# Side-chain swaps in a nanobody against a cyclic nucleotide-binding domain-containing protein

The target is a cyclic nucleotide-binding domain-containing protein from Rotaria sp. Silwood1.

Target sequence: MFSPNRRSYGFRQITFNSDRYIITQEEQVNFFFIITSGQVVVSKKSSPDQEVVLKILGEGDYFGALPIFFNIPSHVALKARDQVTCMMMDRQTFQGMVAPEIKSIERITQAYYEFIHSVEK

Starting nanobody, numbered sequentially along the chain: EVQLVESGGGQVETGGSLRLSCQASGSVNLIWRMAWFRQRPGKEREFVATILVVNDSATYGSSVKGRFTISRDNAKSTVYLQMNSLKPEDTAVYYCYARLIFGRSWGQGTQVTVSS

Predicted starting complex, target first:
Amino acid sequence: MFSPNRRSYGFRQITFNSDRYIITQEEQVNFFFIITSGQVVVSKKSSPDQEVVLKILGEGDYFGALPIFFNIPSHVALKARDQVTCMMMDRQTFQGMVAPEIKSIERITQAYYEFIHSVEK
Amino acid sequence: EVQLVESGGGQVETGGSLRLSCQASGSVNLIWRMAWFRQRPGKEREFVATILVVNDSATYGSSVKGRFTISRDNAKSTVYLQMNSLKPEDTAVYYCYARLIFGRSWGQGTQVTVSS
Repeated sequence: MFSPNRRSYGFRQITFNSDRYIITQEEQVNFFFIITSGQVVVSKKSSPDQEVVLKILGEGDYFGALPIFFNIPSHVALKARDQVTCMMMDRQTFQGMVAPEIKSIERITQAYYEFIHSVEK
Repeated sequence: EVQLVESGGGQVETGGSLRLSCQASGSVNLIWRMAWFRQRPGKEREFVATILVVNDSATYGSSVKGRFTISRDNAKSTVYLQMNSLKPEDTAVYYCYARLIFGRSWGQGTQVTVSS
């Protein structure tokens, strides 16, 4: 909370129409998102014709953090279930906010496991 | 790492008001959501109110909506819970809670006692 005003410091509001893919599986992730309205479906394709829903995110959830932190493509797709509004931060600003505060790979690994193991409805 | 310290608890008569404060310190830039929970005698900890840091959007538990207001002061790294029209069933230990990027933190709690 010592951060500057939330709207003037790398966050901007963005809205996605229903069924819009926000992050495509295996895509490079250049933005961190916090959902302020609507729902986002987290899914994974195991084959070209088979996609499994892993989780549904809502208001107050975030996504995009782990791919940016580890500099890897997204393992999952994120699609707007309805009209979704997010606060969005670019990769560089997110890295500057997070990197000085993360001291242990174990903490990051636990966050990753919690995200992945929130599987199936 | 984030530390949360609550204050403002105490004893008040039915119909009275109290204002709780929760000051955050440490890695406060990682906090993206603050909340209040409470634990009434013999009950599980329950949600009271939450605020998103990015836009100050607030959501309330049904039992407190219209009576309680969550707010924050960014410059002081503090979140508040204004409790009005207090009832004996509001008697509880109130806990401050923070969601961090890759983490979470709880305060120690502050006792609120509403007498008849």

Every structure here, and every gain, loss or tie in affinity, comes from computation rather than measurement.

## CDR1 and CDR2 along the target's strands and N-terminus

Step 1 makes four swaps in the binder: Ile31→Leu, Trp32→Tyr, Ser57→Lys and Gly103→Ser. Predicted affinity rises. Tyr32 keeps tryptophan's contact with target Tyr62, trades target Asp61 for Ile34, and hydrogen-bonds to the target's Gly60 backbone. Where serine offered target Glu59 a hydrogen bond, the longer, positive Lys57 forms a salt bridge and also bonds to the target's Thr36 backbone. Leu31 and Ser103 make little or no contact. The new polar links may explain the gain, though no swap is tested alone. This design becomes the parent, the best so far, on which further swaps are made.

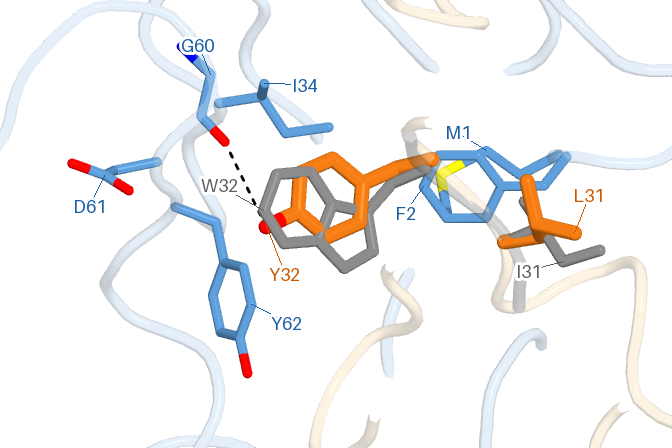
Trp32→Tyr and Ile31→Leu near target Phe2, Ile34, Gly60 and Tyr62, with old side chains gray, new ones orange and target residues blue. Only one of the repeated predictions is pictured each time, with dashes for its possible hydrogen bonds; the text goes by what most predictions agree on, which may be fewer bonds.

Step 2 combines Tyr32→Trp, Val53→Ile, Lys57→Ser and Leu100→Ala, and is expected to hurt. Trp32 reproduces the tyrosine's contacts, while binder positions 53 and 100 remain peripheral. Ser57 still hydrogen-bonds to target Glu59, but the salt bridge and the bond to target Thr36 disappear, a plausible source of the loss. The parent stays.

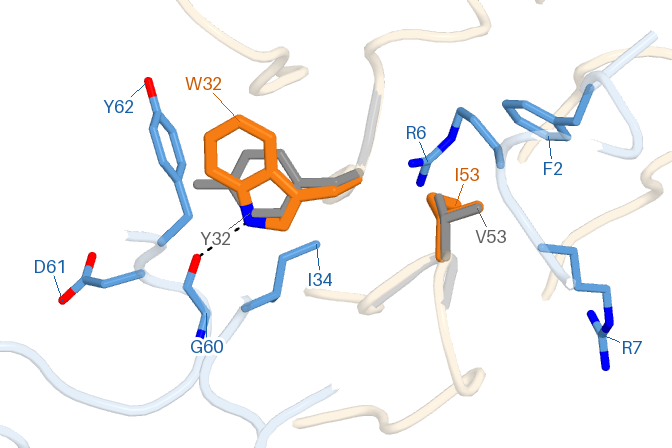
Tyr32→Trp and Val53→Ile with target Phe2, Arg6, Ile34 and Tyr62.

Step 3 tries Asn29→Pro, Leu31→Ile, Val53→Ile and Leu100→Thr. Predicted affinity falls. Both new isoleucines settle against target Phe2, but binder Tyr32 and Phe102 lose their hydrogen bonds to target Gly60 and Tyr62. Extra hydrophobic contact apparently fails to compensate, and the swaps are dropped.

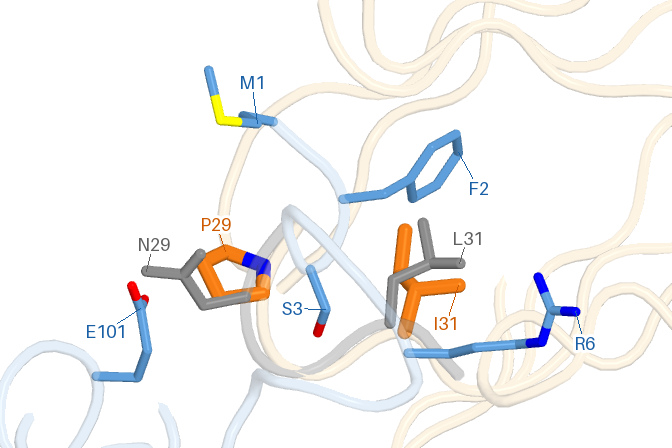
Asn29→Pro and Leu31→Ile beside target Met1, Phe2, Ser3 and Glu101.

## CDR3 and CDR1 against the target's helices

Step 4 brings Leu31→Met, Asn55→Thr and Phe102→Pro, which together are predicted to be very damaging. The variant cannot be placed reliably on the target. In the parent, binder Leu31 and Asn55 only graze the surface, whereas Phe102 nestles among target Ala65, Leu66, Phe69 and Ile108 and bonds through its backbone to target Tyr62. Proline lacks both the aromatic ring and a backbone NH, making it the main suspect.

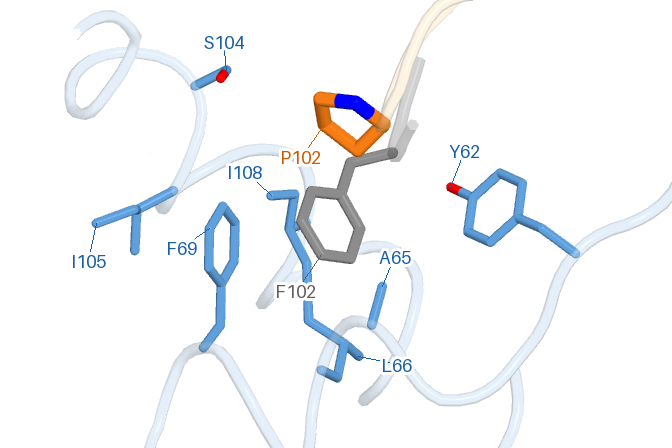
Phe102→Pro among target Tyr62, Ala65, Leu66, Phe69 and Ile108.

With Lys57→Pro, Thr59→Ala and Phe102→His in step 5, predicted affinity decreases sharply. Again no trustworthy binding arrangement emerges. Proline cannot supply the lysine's salt bridge to target Glu59, and histidine brings a polar ring to a greasy site. Either could be responsible.

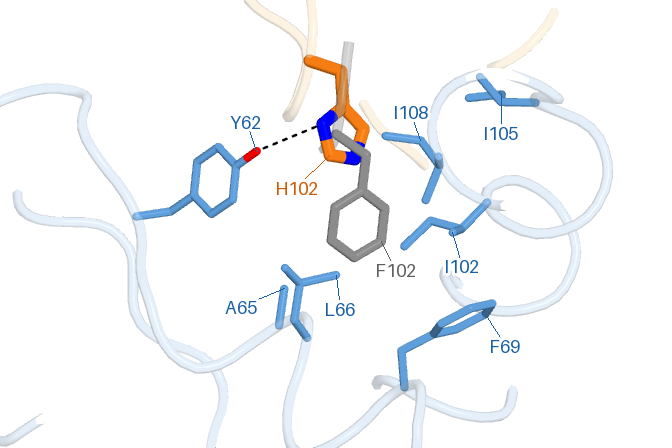
Phe102→His with target Tyr62, Ala65, Leu66 and Phe69.

Step 6 is the single swap Leu30→Met, and it is predicted to be harmful. Leucine touches target Met97, Val98 and Glu101, and methionine misses Met97. Farther off, binder Tyr32 and Lys57 lose their hydrogen bonds to the target backbone. Branched leucine may seat the loop better than flexible methionine does, and it stays in the parent.

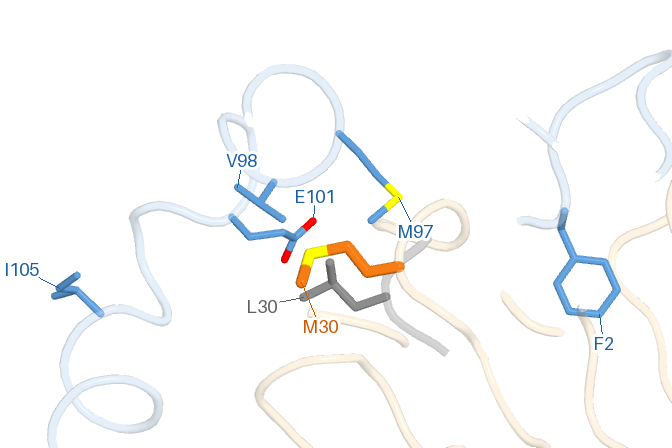
Leu30→Met beside target Met97, Val98 and Glu101.

Step 7 joins Asn29→Pro, Tyr32→Trp and Val53→Ala. Predicted affinity falls steeply. The nanobody sits differently: Trp32 no longer holds the target, and binder Leu30 leaves target Val98 and Glu101. Tryptophan made good contacts in step 2, so its size alone is an unlikely explanation. Proline may distort CDR1, though it is never tested alone.

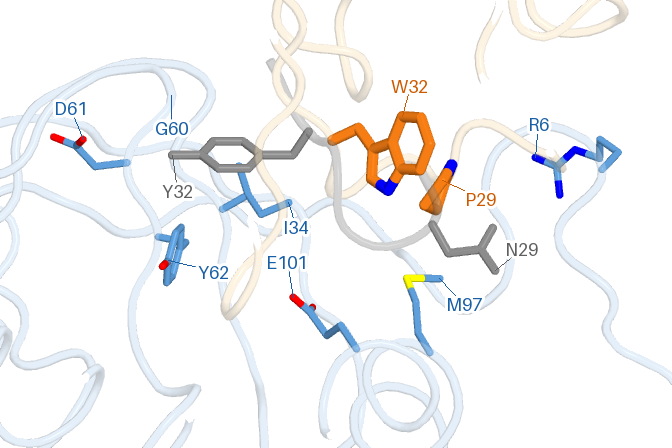
Tyr32→Trp and Asn29→Pro with target Ile34, Tyr62, Met97 and Glu101.

Step 8 changes only Phe102→Val, which is expected to hurt badly. Valine reaches target Phe69, Ser104 and Ile108 but gives up Ala65, Leu66 and the backbone bond to Tyr62, and the binder moves on the surface. Hydrophobicity alone seems insufficient here, and the site probably needs phenylalanine's size and flat shape. The parent is still the step 1 design.

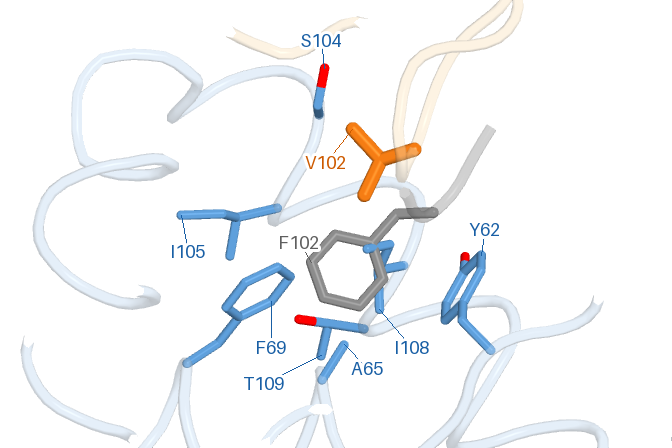
Phe102→Val among target Tyr62, Ala65, Phe69, Ser104 and Ile108.

## The rim at target Met97 and Glu101

Step 9 introduces Asn29→His, Ala58→Thr and Leu100→Ala. Predicted affinity increases. Asn29 only brushed its neighbors, whereas His29 lies against target Met97 and hydrogen-bonds to its backbone. Binder Phe102 also gains target Val98, and binder Arg72 gains target Phe2. Thr58 and Ala100 contribute little direct contact, so histidine is the likeliest contributor, although the three are not separated. All three enter the new parent.

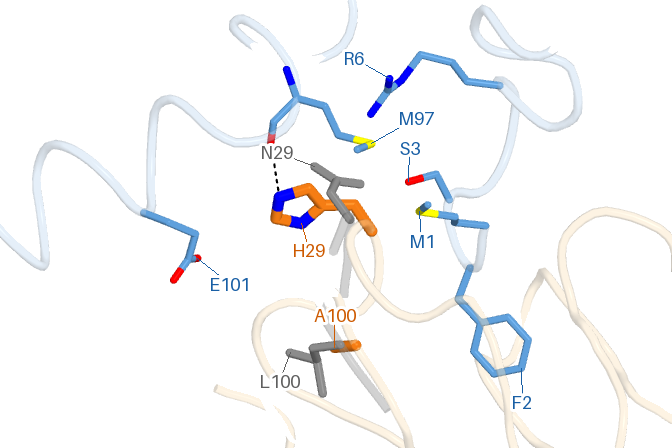
Asn29→His and Leu100→Ala, shown with target Met1, Phe2, Met97 and Glu101.

Step 10, Ser27→Asn, is predicted to be harmless, with no clear gain. Both small polar side chains hydrogen-bond to target Glu101, so they appear to do the same job. The parent keeps serine.

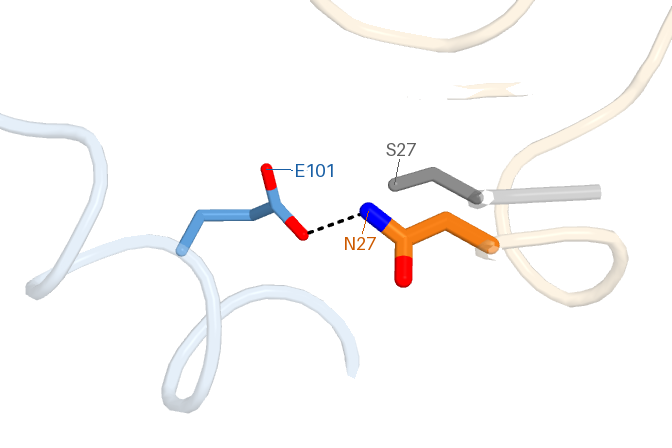
Ser27→Asn next to target Glu101.

## CDR3 at target Phe32 and Phe94

Step 11 makes the swaps Ser27→Gly, Leu52→Ala, Lys57→Ser and Ile101→Val. The set is predicted to be highly damaging, and the complex can no longer be modelled with confidence. Each swap shortens a contacting side chain. In the parent, Ser27 bonds to target Glu101, Leu52 rests on target Thr36, Lys57 pairs with target Glu59, and Ile101 meets target Met1, Phe32 and Phe94. Their effects cannot be untangled.

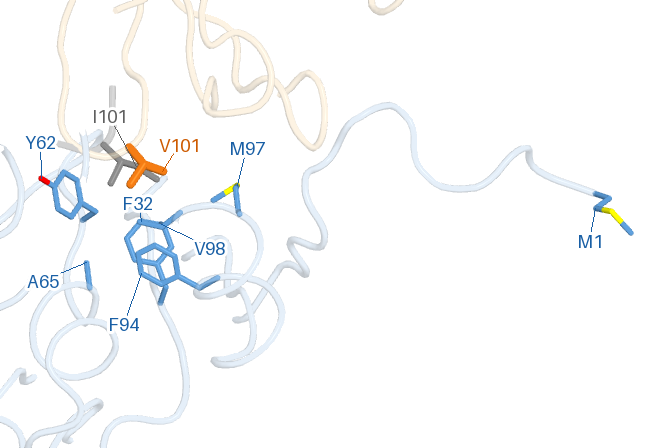
Ile101→Val among target Met1, Phe32, Tyr62 and Phe94.

In step 12, Ile101→Arg alone makes predicted affinity fall drastically. No dependable placement is found. The isoleucine's partners, target Met1, Phe32 and Phe94, are all nonpolar, so a long, charged side chain would probably be buried without a counter-charge. Isoleucine stays.

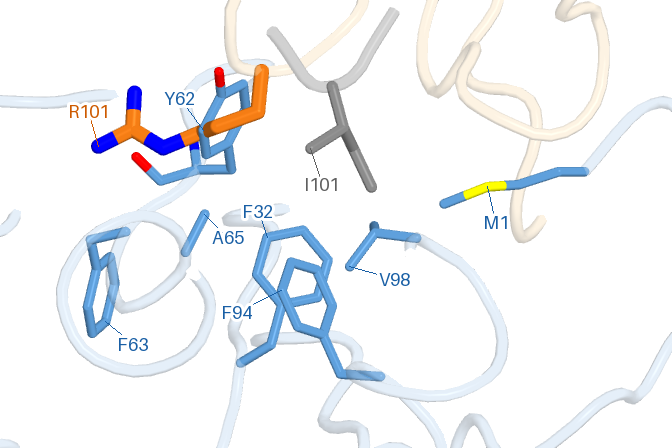
Ile101→Arg, overlaid on the parent's position, near target Met1, Phe32 and Phe94.

## Around target Gly60 and Tyr62

Step 13 tests Arg33→Asn, which is expected to help. Arginine only skimmed target Glu59 and Gly60, and asparagine makes no lasting contact at all. Binder Arg99, however, now lies against target Gly60. The benefit may be indirect: removing a bulky positive residue could let another arginine settle in. The swap is carried into the new parent.

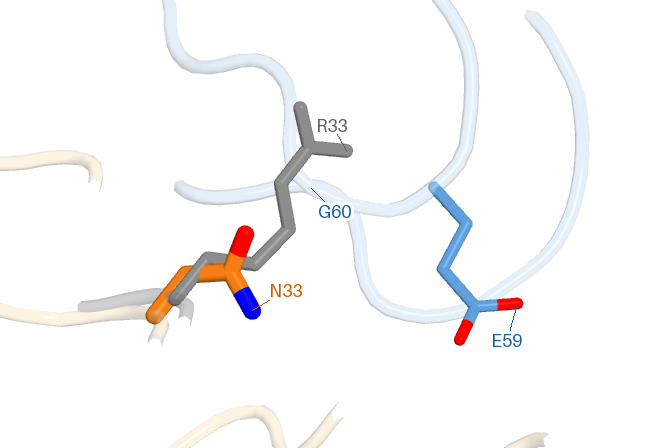
Arg33→Asn beside target Glu59 and Gly60.

Step 14 combines Val28→Trp, Tyr32→Phe and Arg99→Gln. Predicted affinity decreases greatly, and the model gives no credible complex. In the parent, Tyr32 and Arg99 both hydrogen-bond to the target's Gly60 backbone, and Arg99 forms a salt bridge with target Asp61. Phenylalanine has no hydroxyl and glutamine no charge, while tryptophan may crowd the spot where valine meets target Phe2. Any of these could matter.

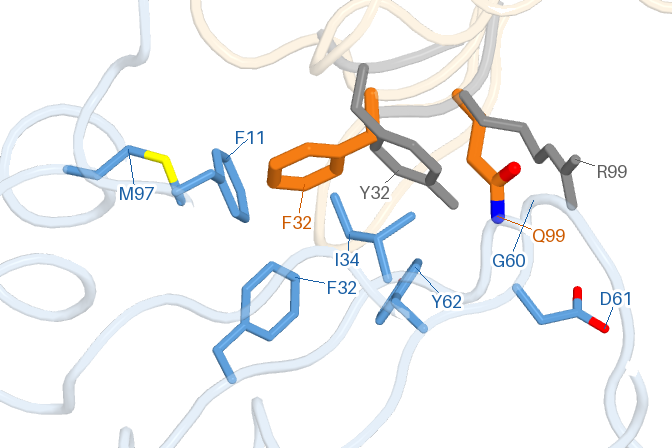
Tyr32→Phe and Arg99→Gln with target Ile34, Gly60, Asp61 and Tyr62.

Step 15 tries Leu30→Lys, Lys57→Tyr and Ile101→Phe, and is expected to hurt severely. How this variant would sit is uncertain. Lysine at binder position 30 might pair with target Glu101, but it also brings charge toward target Met97 and Val98. Tyr57 cannot form a salt bridge, and Phe101 may be too bulky for the space isoleucine fills.

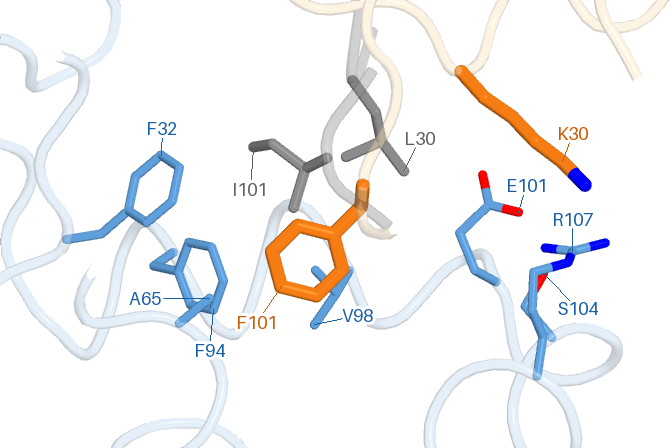
Ile101→Phe and Leu30→Lys near target Phe32, Phe94, Val98 and Glu101.

Step 16 makes four swaps: Val28→Ile, Tyr32→Leu, Met34→Val and Ile101→Val. Predicted affinity falls a long way. Leu32 still touches target Ile34 and Tyr62 but loses the bond to Gly60. Binder positions 28 and 34 loosen or lose their hold on target Phe2. Val101 keeps target Phe94 and picks up Tyr62, but no longer reaches Met1, Phe32 or Met97. The residues all remain hydrophobic, which suggests that exact shape and the lost hydrogen bond matter.

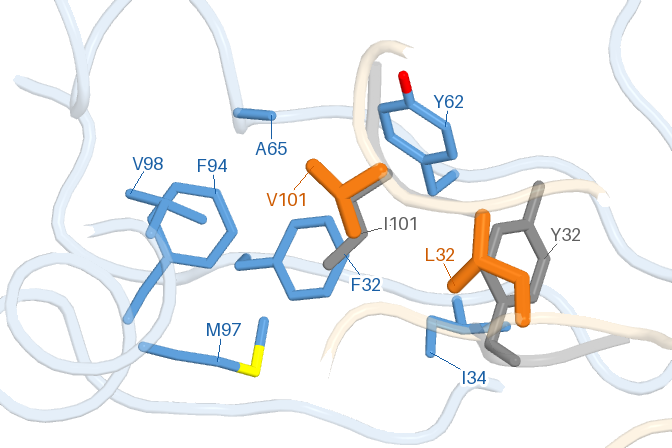
Ile101→Val and Tyr32→Leu with target Phe32, Ile34, Tyr62 and Phe94.

Step 17 brings Ser27→Leu, Tyr32→Ser and Val54→Ala, a set predicted to be very harmful. Leu27 touches target Glu101 without bonding to it. Ser32 scarcely reaches the surface that tyrosine covered, and binder Arg99 lets go of target Gly60. Ala54 gains a backbone bond to target Arg6, but of valine's partners, target Met1, Phe11, Ile34 and Met87, it keeps only Met87. The smaller side chains probably leave this face underfilled.

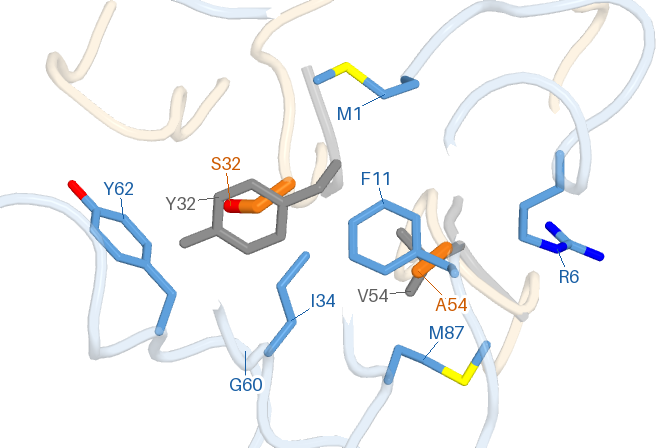
Val54→Ala and Tyr32→Ser near target Phe11, Ile34, Tyr62 and Met87.

Step 18 joins Ser27→Arg, Tyr32→Gly, Asn55→His and Asp56→Glu. Predicted affinity decreases sharply, leaving no reliable structure to inspect. Binder Asn55 and Asp56 make little or no contact in the parent, and Arg27 could in principle pair with target Glu101. Removing the whole tyrosine side chain is therefore the most obvious liability, though an unproven one.

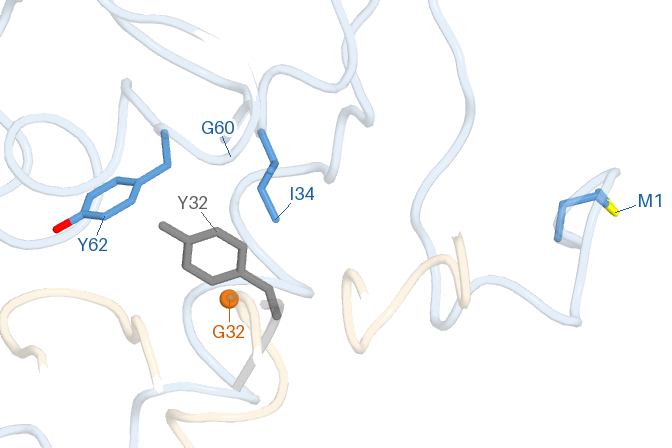
Tyr32→Gly with target Met1, Ile34, Gly60 and Tyr62.

## The hydrophobic contacts of CDR2 and CDR3

Step 19 tests Leu52→Lys, Val54→Leu and Phe102→Tyr. These are predicted to be strongly damaging, and the binder has no well-defined position. Lys52 replaces a leucine that lies on target Thr36 and Glu59, and Leu54 may overfill valine's niche. Tyr102 would push a hydroxyl into the nonpolar site around target Leu66 and Phe69. The blame cannot be assigned to any one swap.

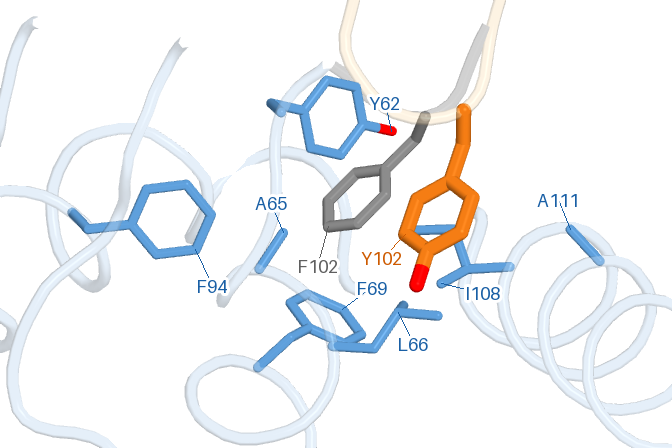
Phe102→Tyr, overlaid on the parent's position, among target Ala65, Leu66, Phe69 and Ile108.

## What this target wants

The best design overall is the one from step 13. It carries Asn29→His, Ile31→Leu, Trp32→Tyr, Arg33→Asn, Ser57→Lys, Ala58→Thr, Leu100→Ala and Gly103→Ser. Its interface is modelled confidently, and its predicted affinity is far above the starting nanobody's.

Final sequence: EVQLVESGGGQVETGGSLRLSCQASGSVHLLYNMAWFRQRPGKEREFVATILVVNDKTTYGSSVKGRFTISRDNAKSTVYLQMNSLKPEDTAVYYCYARAIFSRSWGQGTQVTVSS

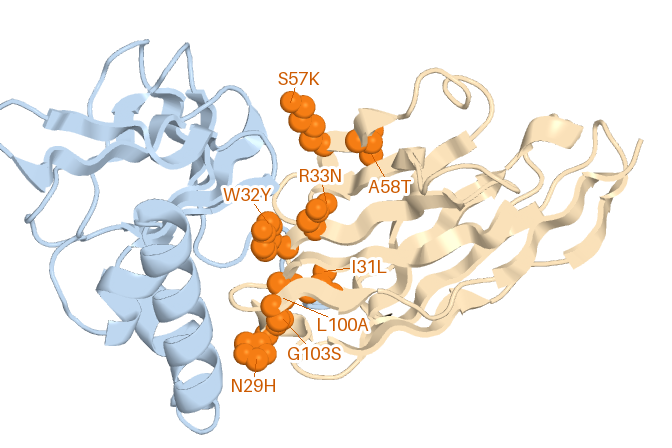
The final complex, with the target pale blue, the binder pale orange and side chains that differ from the start as orange spheres.

The predictions favor closely fitted hydrophobic residues against the target's helices. Binder Phe102 fills the site formed by target Ala65, Leu66, Phe69, Val98 and Ile108, binder Ile101 meets target Phe32 and Phe94, and binder Leu30 covers target Met97 and Val98. Single swaps support each of these choices.

On the target's strands, the evidence comes from combined swaps and is less direct. It favors binder Tyr32, an aromatic residue that can hydrogen-bond to target Gly60, and a compact Val54 against target Ile34 and Met87. Positive binder residues Lys57 and Arg99 pair with target Glu59 and Asp61, while binder position 33 does better with asparagine than arginine.

At the rim, binder position 27 takes serine or asparagine to bond with target Glu101, and binder His29 suits target Met97. Target Phe2 is surrounded by binder residues including Val28, Leu31, Met34 and Val53.

The predictions argue against charge at binder position 101, a smaller or more polar residue at 102, and trimming the side chains at 32, 54 or 57. Every design with a new proline in a binding loop also fares worse, although always in company with other swaps.